User: The target is glutaredoxin.

Target sequence: MNSQWKSKIEEDVKNNEIMVYMRGSPQAPRCGFSAKVIRTLNELGRPFKSDDMDSDPELWSTLKEMNNWPTSPQIFIKGEFIGGCDIFVEMFQSGELHEKLGLQK

Starting binder: QKLKTKAEINAAYDEISRQHDRAEEAGDAASWQELLRYIRAVIARLPKDSPPWKNLRVLARPVEKQIERLLQ

The predicted pose of the binder on its target:
């Protein structure tokens, strides 16, 4: 496991209410699941930070090992790993995401 | 045969990642079904209640849902 990436991930997750590891960027998502997460976040309207898992193979390998989650995207809310696209979208649709973030539906 | 070392588990993760990418690109139920079979085979080789065992069981659910969507 790459220690520099592990430390950076831990810092970004701690310092951002919503942290998304995705393929591509919010302006140019490279897969359908990453694109769907970004559309959902834009609808939600809350600030988030993202990082492109394809930018460094050590980032991708570190995330898989840390979270035991071998697929993209990977999403953290309030420092907690919640999973990927389907789980995130379900939380948004149910209003559970709004409750977790202290938002009105 | 059980997955015992970190390297063996990480190799299984890399193969799941590769199959997931192929299923997204192909977009057909058969590719997603192949991925699900592989995920289940990996789970069977992991210590019960270990973190990878738990998380891969959770990961299998959206794969199952994708197959259902594609077969509708």
């Amino acid at each position: 496991m790459n220690s520099q990436w592990k430390s950076k991930i831990e810092e970004d997750v701690k310092n951002n209410e919503i942290m998304v590891y995705m393929r591509g960027s919010p302006q140019a998502p490279r897969c359908g699941f990453s694109a769907k997460v970004i559309r959902t976040l834009n609808e939600l309207g809350r600030p988030f930070k993202s990082d492109d898992m394809d930018s460094d193979p050590e980032l991708w390998s570190t995330l898989k090992e840390m979270n035991n989650w071998p697929t993209s995207p990977q999403i953290f809310i309030k420092g907690e790993f919640i999973g990927g696209c389907d789980i995130f979208v379900e939380m948004f649709q149910s209003g559970e995401l709004h409750e977790k973030l202290g938002l009105q539906k | 045969q059980k997955l015992k070392t970190k390297a063996e588990i990480n190799a299984a993760y890399d193969e799941i990642s590769r199959q997931h990418d192929r299923a997204e690109e192909a977009g057909d139920a058969a590719s997603w079904q192949e991925l699900l079979r592989y995920i289940r085979a990996v789970i069977a080789r992991l210590p019960k209640d270990s973190p990878p065992w738990k998380n891969l069981r959770v990961l299998a659910r959206p794969v199952e849902k994708q197959i259902e969507r594609l077969l509708q």

Advisor: Every structure and binding outcome here is a prediction from a modelled interface, with nothing measured.

User: What does the first step, Lys65Tyr in the binder, do?

Advisor: Lys65, on helix 3, forms a salt bridge with target Glu90. The predicted effect is strongly negative, and the variant has no reliable placement on the target. Losing a positive charge beside an acidic patch may be responsible, as may the bulky ring.

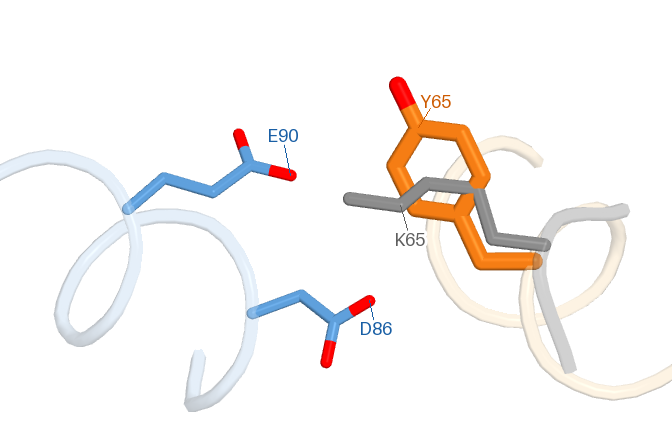
Lys65Tyr is overlaid on the earlier pose, with the old side chain gray, the new one orange, and target Asp86 and Glu90 blue. Each close-up shows one of several predicted models, with close polar atoms joined by dashes; the text follows the consensus of the predictions, so the two can differ.

User: What about Pro52Ser?

Advisor: Pro52, also on helix 3, rests against target Asn68. Serine has a large negative predicted effect, leaving the binding arrangement uncertain. Proline's rigid ring probably supplies both a packing surface and a defined backbone shape.

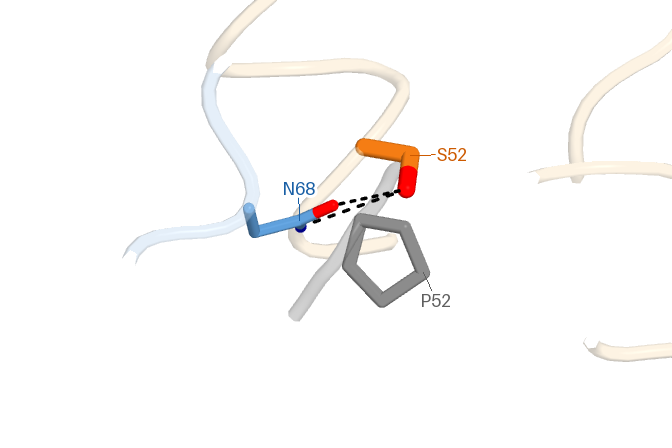
Pro52Ser is shown beside target Asn68.

User: And Glu24Met + Asn55His?

Advisor: Glu24 on helix 1 lies against target Phe33, while Asn55 on helix 3 touches target Asn68 and hydrogen-bonds to the Asn67 backbone. Together the substitutions are sharply negative in the prediction. No convincing complex emerges, perhaps because histidine cannot reproduce that hydrogen bond, though either change could be responsible.

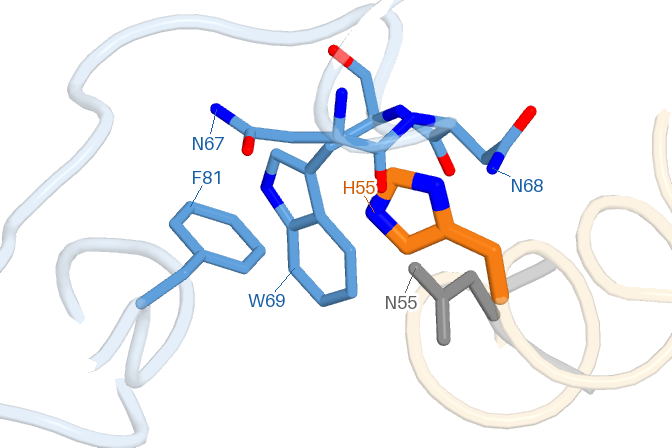
Asn55His is overlaid on the earlier pose near target Asn67, Asn68, Trp69 and Phe81.

User: How does Lys6Gln fare?

Advisor: Lys6, on helix 1, makes a salt bridge with target Glu65. The predicted effect is positive, and this becomes the current lead. Gln6 packs against Glu65, which gains a hydrogen bond from binder Asn10. Two neutral amides may suit this glutamate better than one flexible charged partner.

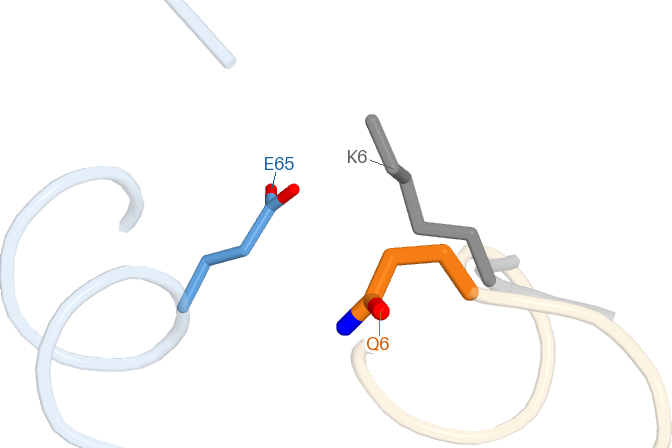
Lys6Gln appears next to target Glu65.

User: What happens with Pro51Gln + Gln66Tyr?

Advisor: On helix 3, Pro51 only grazes target Asn68, and Gln66 has no consistent partner. The pair has a positive predicted effect, so both join the current lead. Their own contacts hardly change, but binder Asn55 gains a hydrogen bond to the target's Asn68 backbone, and binder Lys65 a salt bridge to target Asp86. Binder Ser17 loses its bond to target Lys64. A small repositioning may explain this, with neither substitution separately creditable.

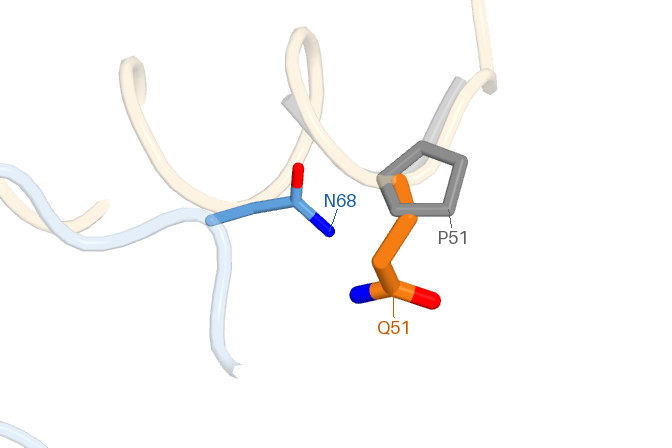
Pro51Gln is drawn with target Asn68.

User: What does Ala26Leu do?

Advisor: Ala26, on helix 1, makes no lasting target contact. The predicted effect is neutral, and the current lead stays. Leucine finds no partner either, which probably explains the indifference.

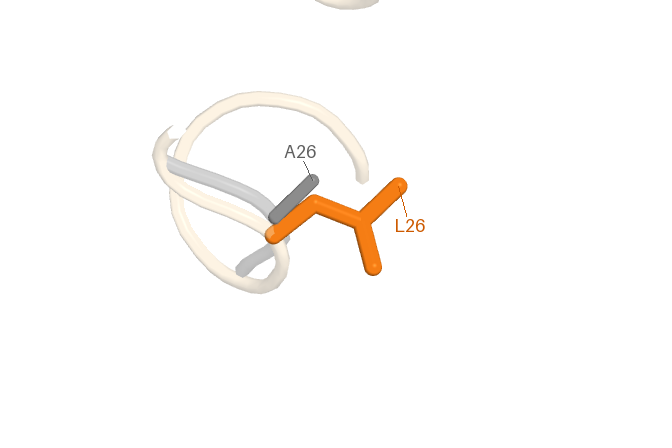
Ala26Leu is shown with no target residue near enough to draw.

User: And Ser17Trp?

Advisor: Ser17, on helix 1, hydrogen-bonds to the backbone of target Pro70. Here the prediction is strongly negative, with no dependable bound structure. The large indole probably cannot fit where a small hydroxyl approaches the target's main chain.

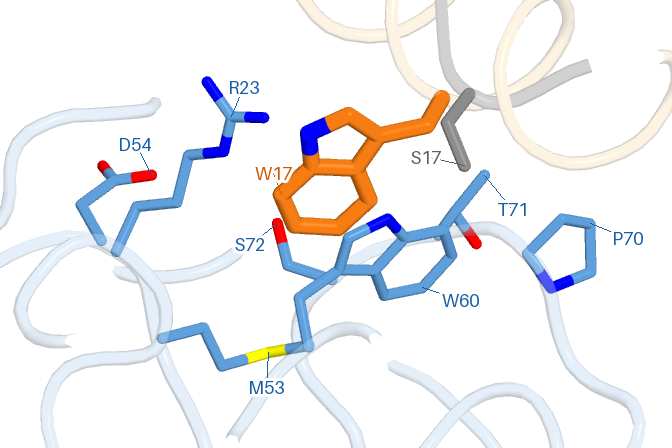
Ser17Trp is shown among target residues including Arg23, Trp60, Pro70 and Thr71.

User: What comes of Pro62Ile?

Advisor: Pro62, on helix 3, touches only target Asp86. The predicted effect is positive, and the current lead takes on isoleucine. It contacts target Trp69 and Ile87 as well as Asp86. Binder Tyr66 now packs against target Phe33 and hydrogen-bonds to Asp86, and binder Glu24 bonds to the target's Gly32 backbone, although binder Lys65 loses its Asp86 bridge. Isoleucine plausibly fills a hydrophobic patch, and removing proline may also regularize the helix.

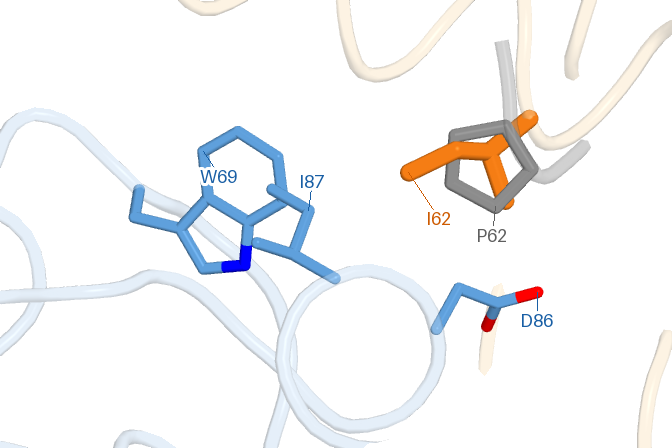
Pro62Ile appears with target Trp69, Asp86 and Ile87.

User: How about Leu56Arg?

Advisor: Leu56, on helix 3, sits against target Pro70. Arginine brings a large negative predicted effect and no trustworthy placement. The likely cost is burying a charge against a nonpolar ring.

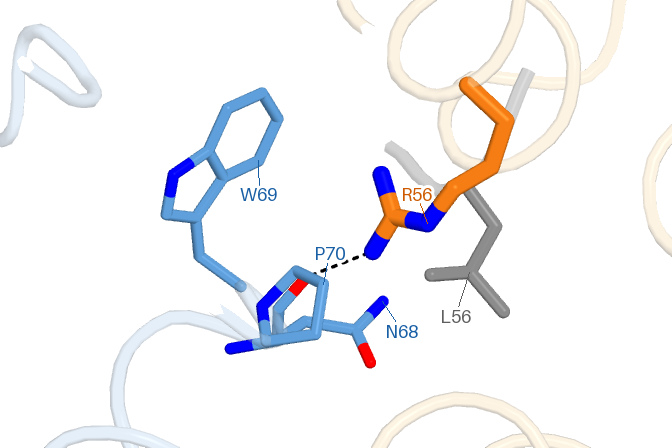
Leu56Arg is drawn near target Asn68, Trp69 and Pro70.

User: What does Gln6Lys + Ile62Pro give?

Advisor: This step restores two starting residues, where Gln6 touches target Glu65 and Ile62 touches target Trp69, Asp86 and Ile87. The predicted effect is strongly negative. Lys6 regains its salt bridge, but Pro62 reaches only Asp86, binder Asn10 loses Glu65, and binder Tyr66 stops packing against Asp86. The recovered charge pair apparently cannot offset those losses.

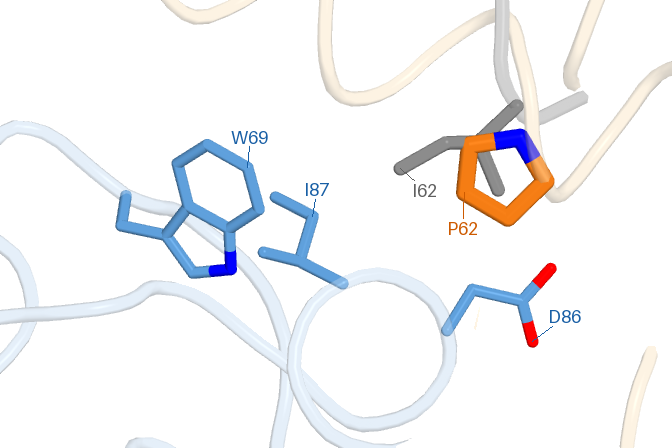
Ile62Pro is shown beside target Trp69, Asp86 and Ile87.

User: And Glu24Gly?

Advisor: Glu24 hydrogen-bonds to the target's Gly32 backbone and leans on its Phe33. The prediction is essentially unchanged, so the current lead keeps glutamate. Glycine only brushes Phe33, suggesting that the old contacts contribute little.

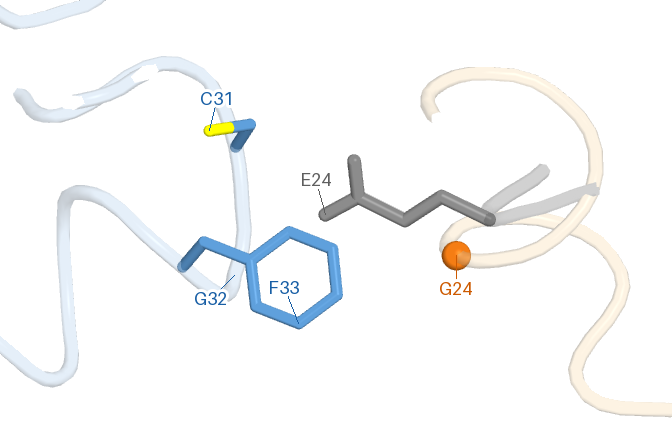
Glu24Gly appears near target Cys31, Gly32 and Phe33.

User: What about Ser17Ile + Lys65Arg?

Advisor: In the current lead, Ser17 hydrogen-bonds to target Trp60, and Lys65 scarcely reaches target Glu90. The combined predicted effect is heavily negative, without a credible complex. Crowding at binder position 17 would fit the tryptophan result too, but arginine's share is unknown.

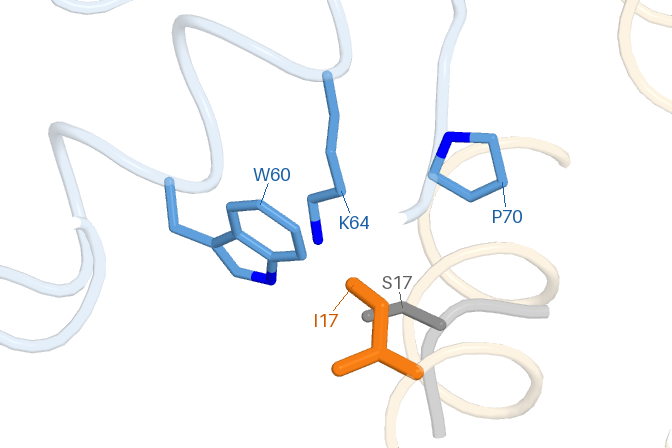
Ser17Ile is drawn with target Trp60, Lys64 and Pro70.

User: How does Tyr13Trp + Leu59Met turn out?

Advisor: Tyr13, on helix 1, packs against target Lys64, Asn68 and Pro70 and hydrogen-bonds to Asn68. Leu59, on helix 3, covers target Trp69, Pro70 and Thr71. The predicted effect is strongly negative. Both replacements keep their packing partners, but Trp13 bonds to the Lys64 backbone instead. Binder Asn10, Asn55 and Ile62 lose packing against target Glu65, Asn68 and Trp69, respectively. One or both new shapes may disturb the surrounding fit.

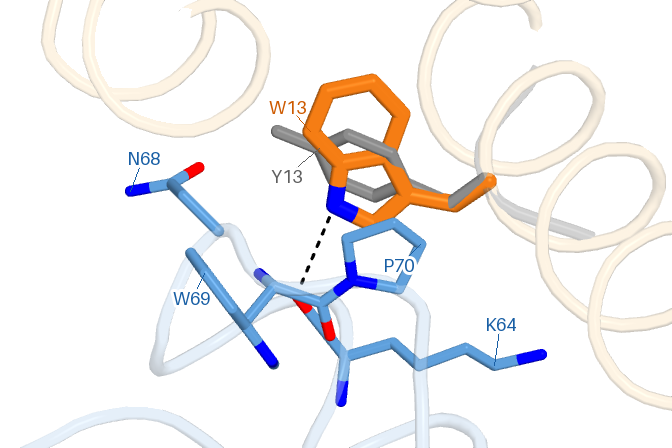
Tyr13Trp is shown with target Lys64, Asn68, Trp69 and Pro70.

User: What does Glu24Ala do?

Advisor: This again replaces the side chain contacting target Gly32 and Phe33. Its predicted effect is negligible, and the current lead stands. Alanine makes only glancing contact with Phe33, reinforcing the inference that glutamate is dispensable here.

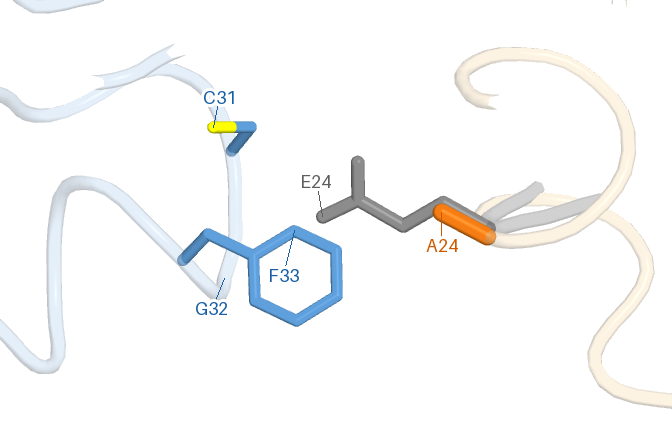
Glu24Ala is drawn beside target Cys31, Gly32 and Phe33.

User: And Asn10Phe + Glu24His?

Advisor: Asn10, on helix 1, touches and hydrogen-bonds to target Glu65, while Glu24 meets target Gly32 and Phe33. The prediction turns sharply negative. Phe10 packs against target Lys64 and Glu65, and His24 against Gly32 and Phe33, but both hydrogen bonds vanish. Binder His20 gains one to target Asp86, while binder Trp32 and Leu59 lose target Phe33 and Pro70, respectively. Phe10 is a plausible culprit, though tolerance of small residues at position 24 does not clear histidine.

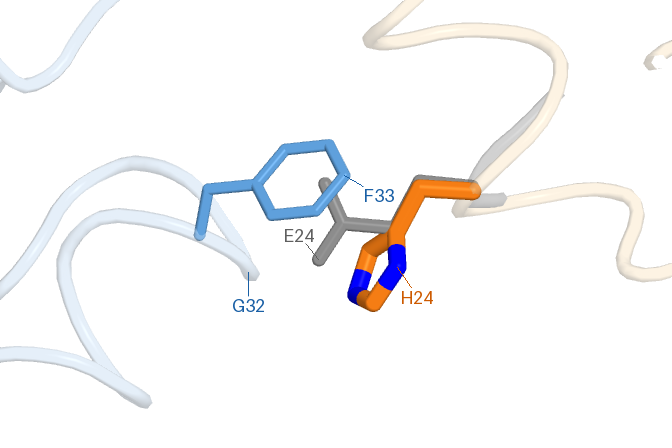
Glu24His appears near target Gly32 and Phe33, with the old binder overlaid on the new pose.

User: What happens with Ile16Trp + Gln51Ser?

Advisor: Ile16, on helix 1, rests on target Pro70, and Gln51 just skims target Asn68. A large negative effect is predicted, with no well-defined complex. Tryptophan may overcrowd Pro70, but this step does not separate the substitutions.

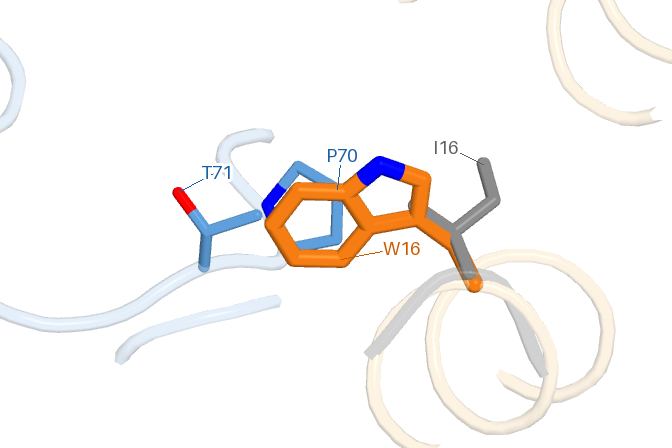
Ile16Trp is overlaid on the earlier pose beside target Pro70 and Thr71.

User: How about Asn10Arg?

Advisor: Asn10 offers target Glu65 both packing and a hydrogen bond. The predicted effect is strongly negative, even though arginine forms a salt bridge there. Binder Tyr13 shifts its packing from target Lys64 to Trp69, and its hydrogen bond moves to the Asn68 backbone. As with phenylalanine, a larger residue may unsettle nearby contacts.

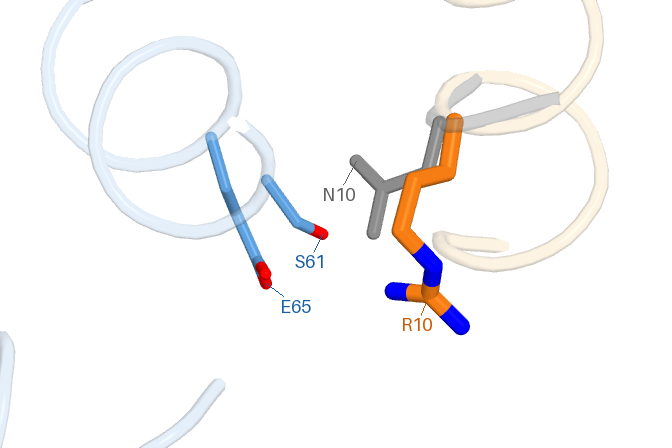
Asn10Arg is shown with target Ser61 and Glu65.

User: What does Ala41Ser give?

Advisor: Ala41, on helix 2, has no regular target partner. The predicted effect is neutral, so alanine stays. Serine likewise makes no stable contact, presumably being too far away.

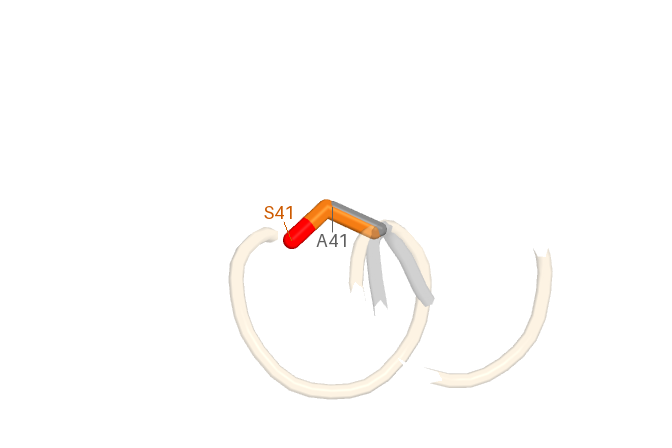
Ala41Ser appears with no target residue in drawing range.

User: And Tyr13Leu + Ile62Val?

Advisor: Tyr13 contacts target Lys64, Asn68 and Pro70, and Ile62 spans target Trp69, Asp86 and Ile87. The predicted effect is negative. Leu13 loses Lys64 and the hydrogen bond to Asn68, while Val62 loses Trp69. Binder Ser17 gains packing against target Pro70, but binder Glu24 and Tyr66 lose hydrogen bonds, and binder Asn55 no longer packs against Asn68. The smaller side chains probably underfill the interface, in shares that cannot be separated.

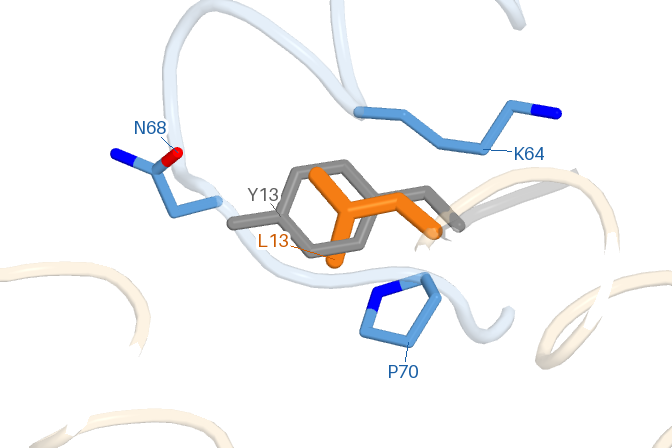
Tyr13Leu is drawn beside target Lys64, Asn68 and Pro70.

User: Which design comes out best overall?

Advisor: It is the current lead, carrying Lys6Gln + Pro51Gln + Pro62Ile + Gln66Tyr. The predicted effect relative to the start is strongly positive, and the interface is modelled with confidence.

Final binder: QKLKTQAEINAAYDEISRQHDRAEEAGDAASWQELLRYIRAVIARLPKDSQPWKNLRVLARIVEKYIERLLQ

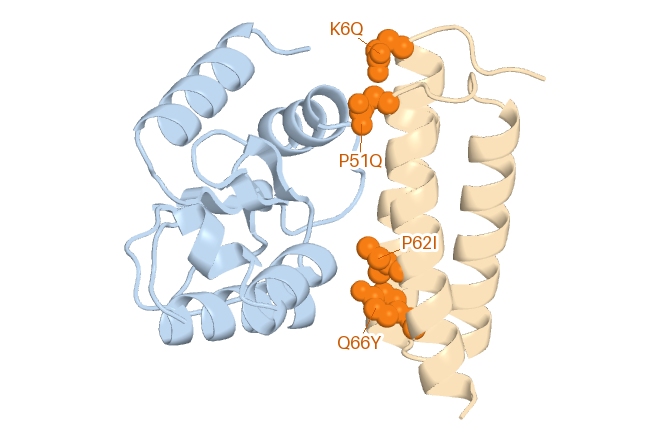
The final complex shows the target in pale blue, the binder in pale orange, and side chains that differ from the start as orange spheres.

User: What does this target want from a binder?

Advisor: The predictions favor a close fit around the target loop from Asn68 to Thr71. Binder Ile16, Leu56, Val58 and Leu59 supply aliphatic packing, Pro52 adds a rigid ring, and Tyr13 and Asn55 combine packing with hydrogen bonds. Binder Ile62 extends the hydrophobic surface to target Ile87, while binder Tyr66 reaches target Phe33 and Asp86.

Near target Glu65, the favored residues are neutral amides at binder positions 6 and 10, and binder position 17 appears to need something small and polar. Binder Asp14 and Asp21 form salt bridges with target Lys64 and Arg23, though no step tests them. Binder position 24 tolerates trimming, and the substitutions at 26 and 41 make little difference.

The predictions argue against extra bulk at binder positions 10 and 17, a charge at 56, serine at 52 and tyrosine at 65. Resizing binder residues 13 or 16 also looks risky, though that evidence comes only from paired substitutions. A new salt bridge is not favored when it comes at the expense of the surrounding fit.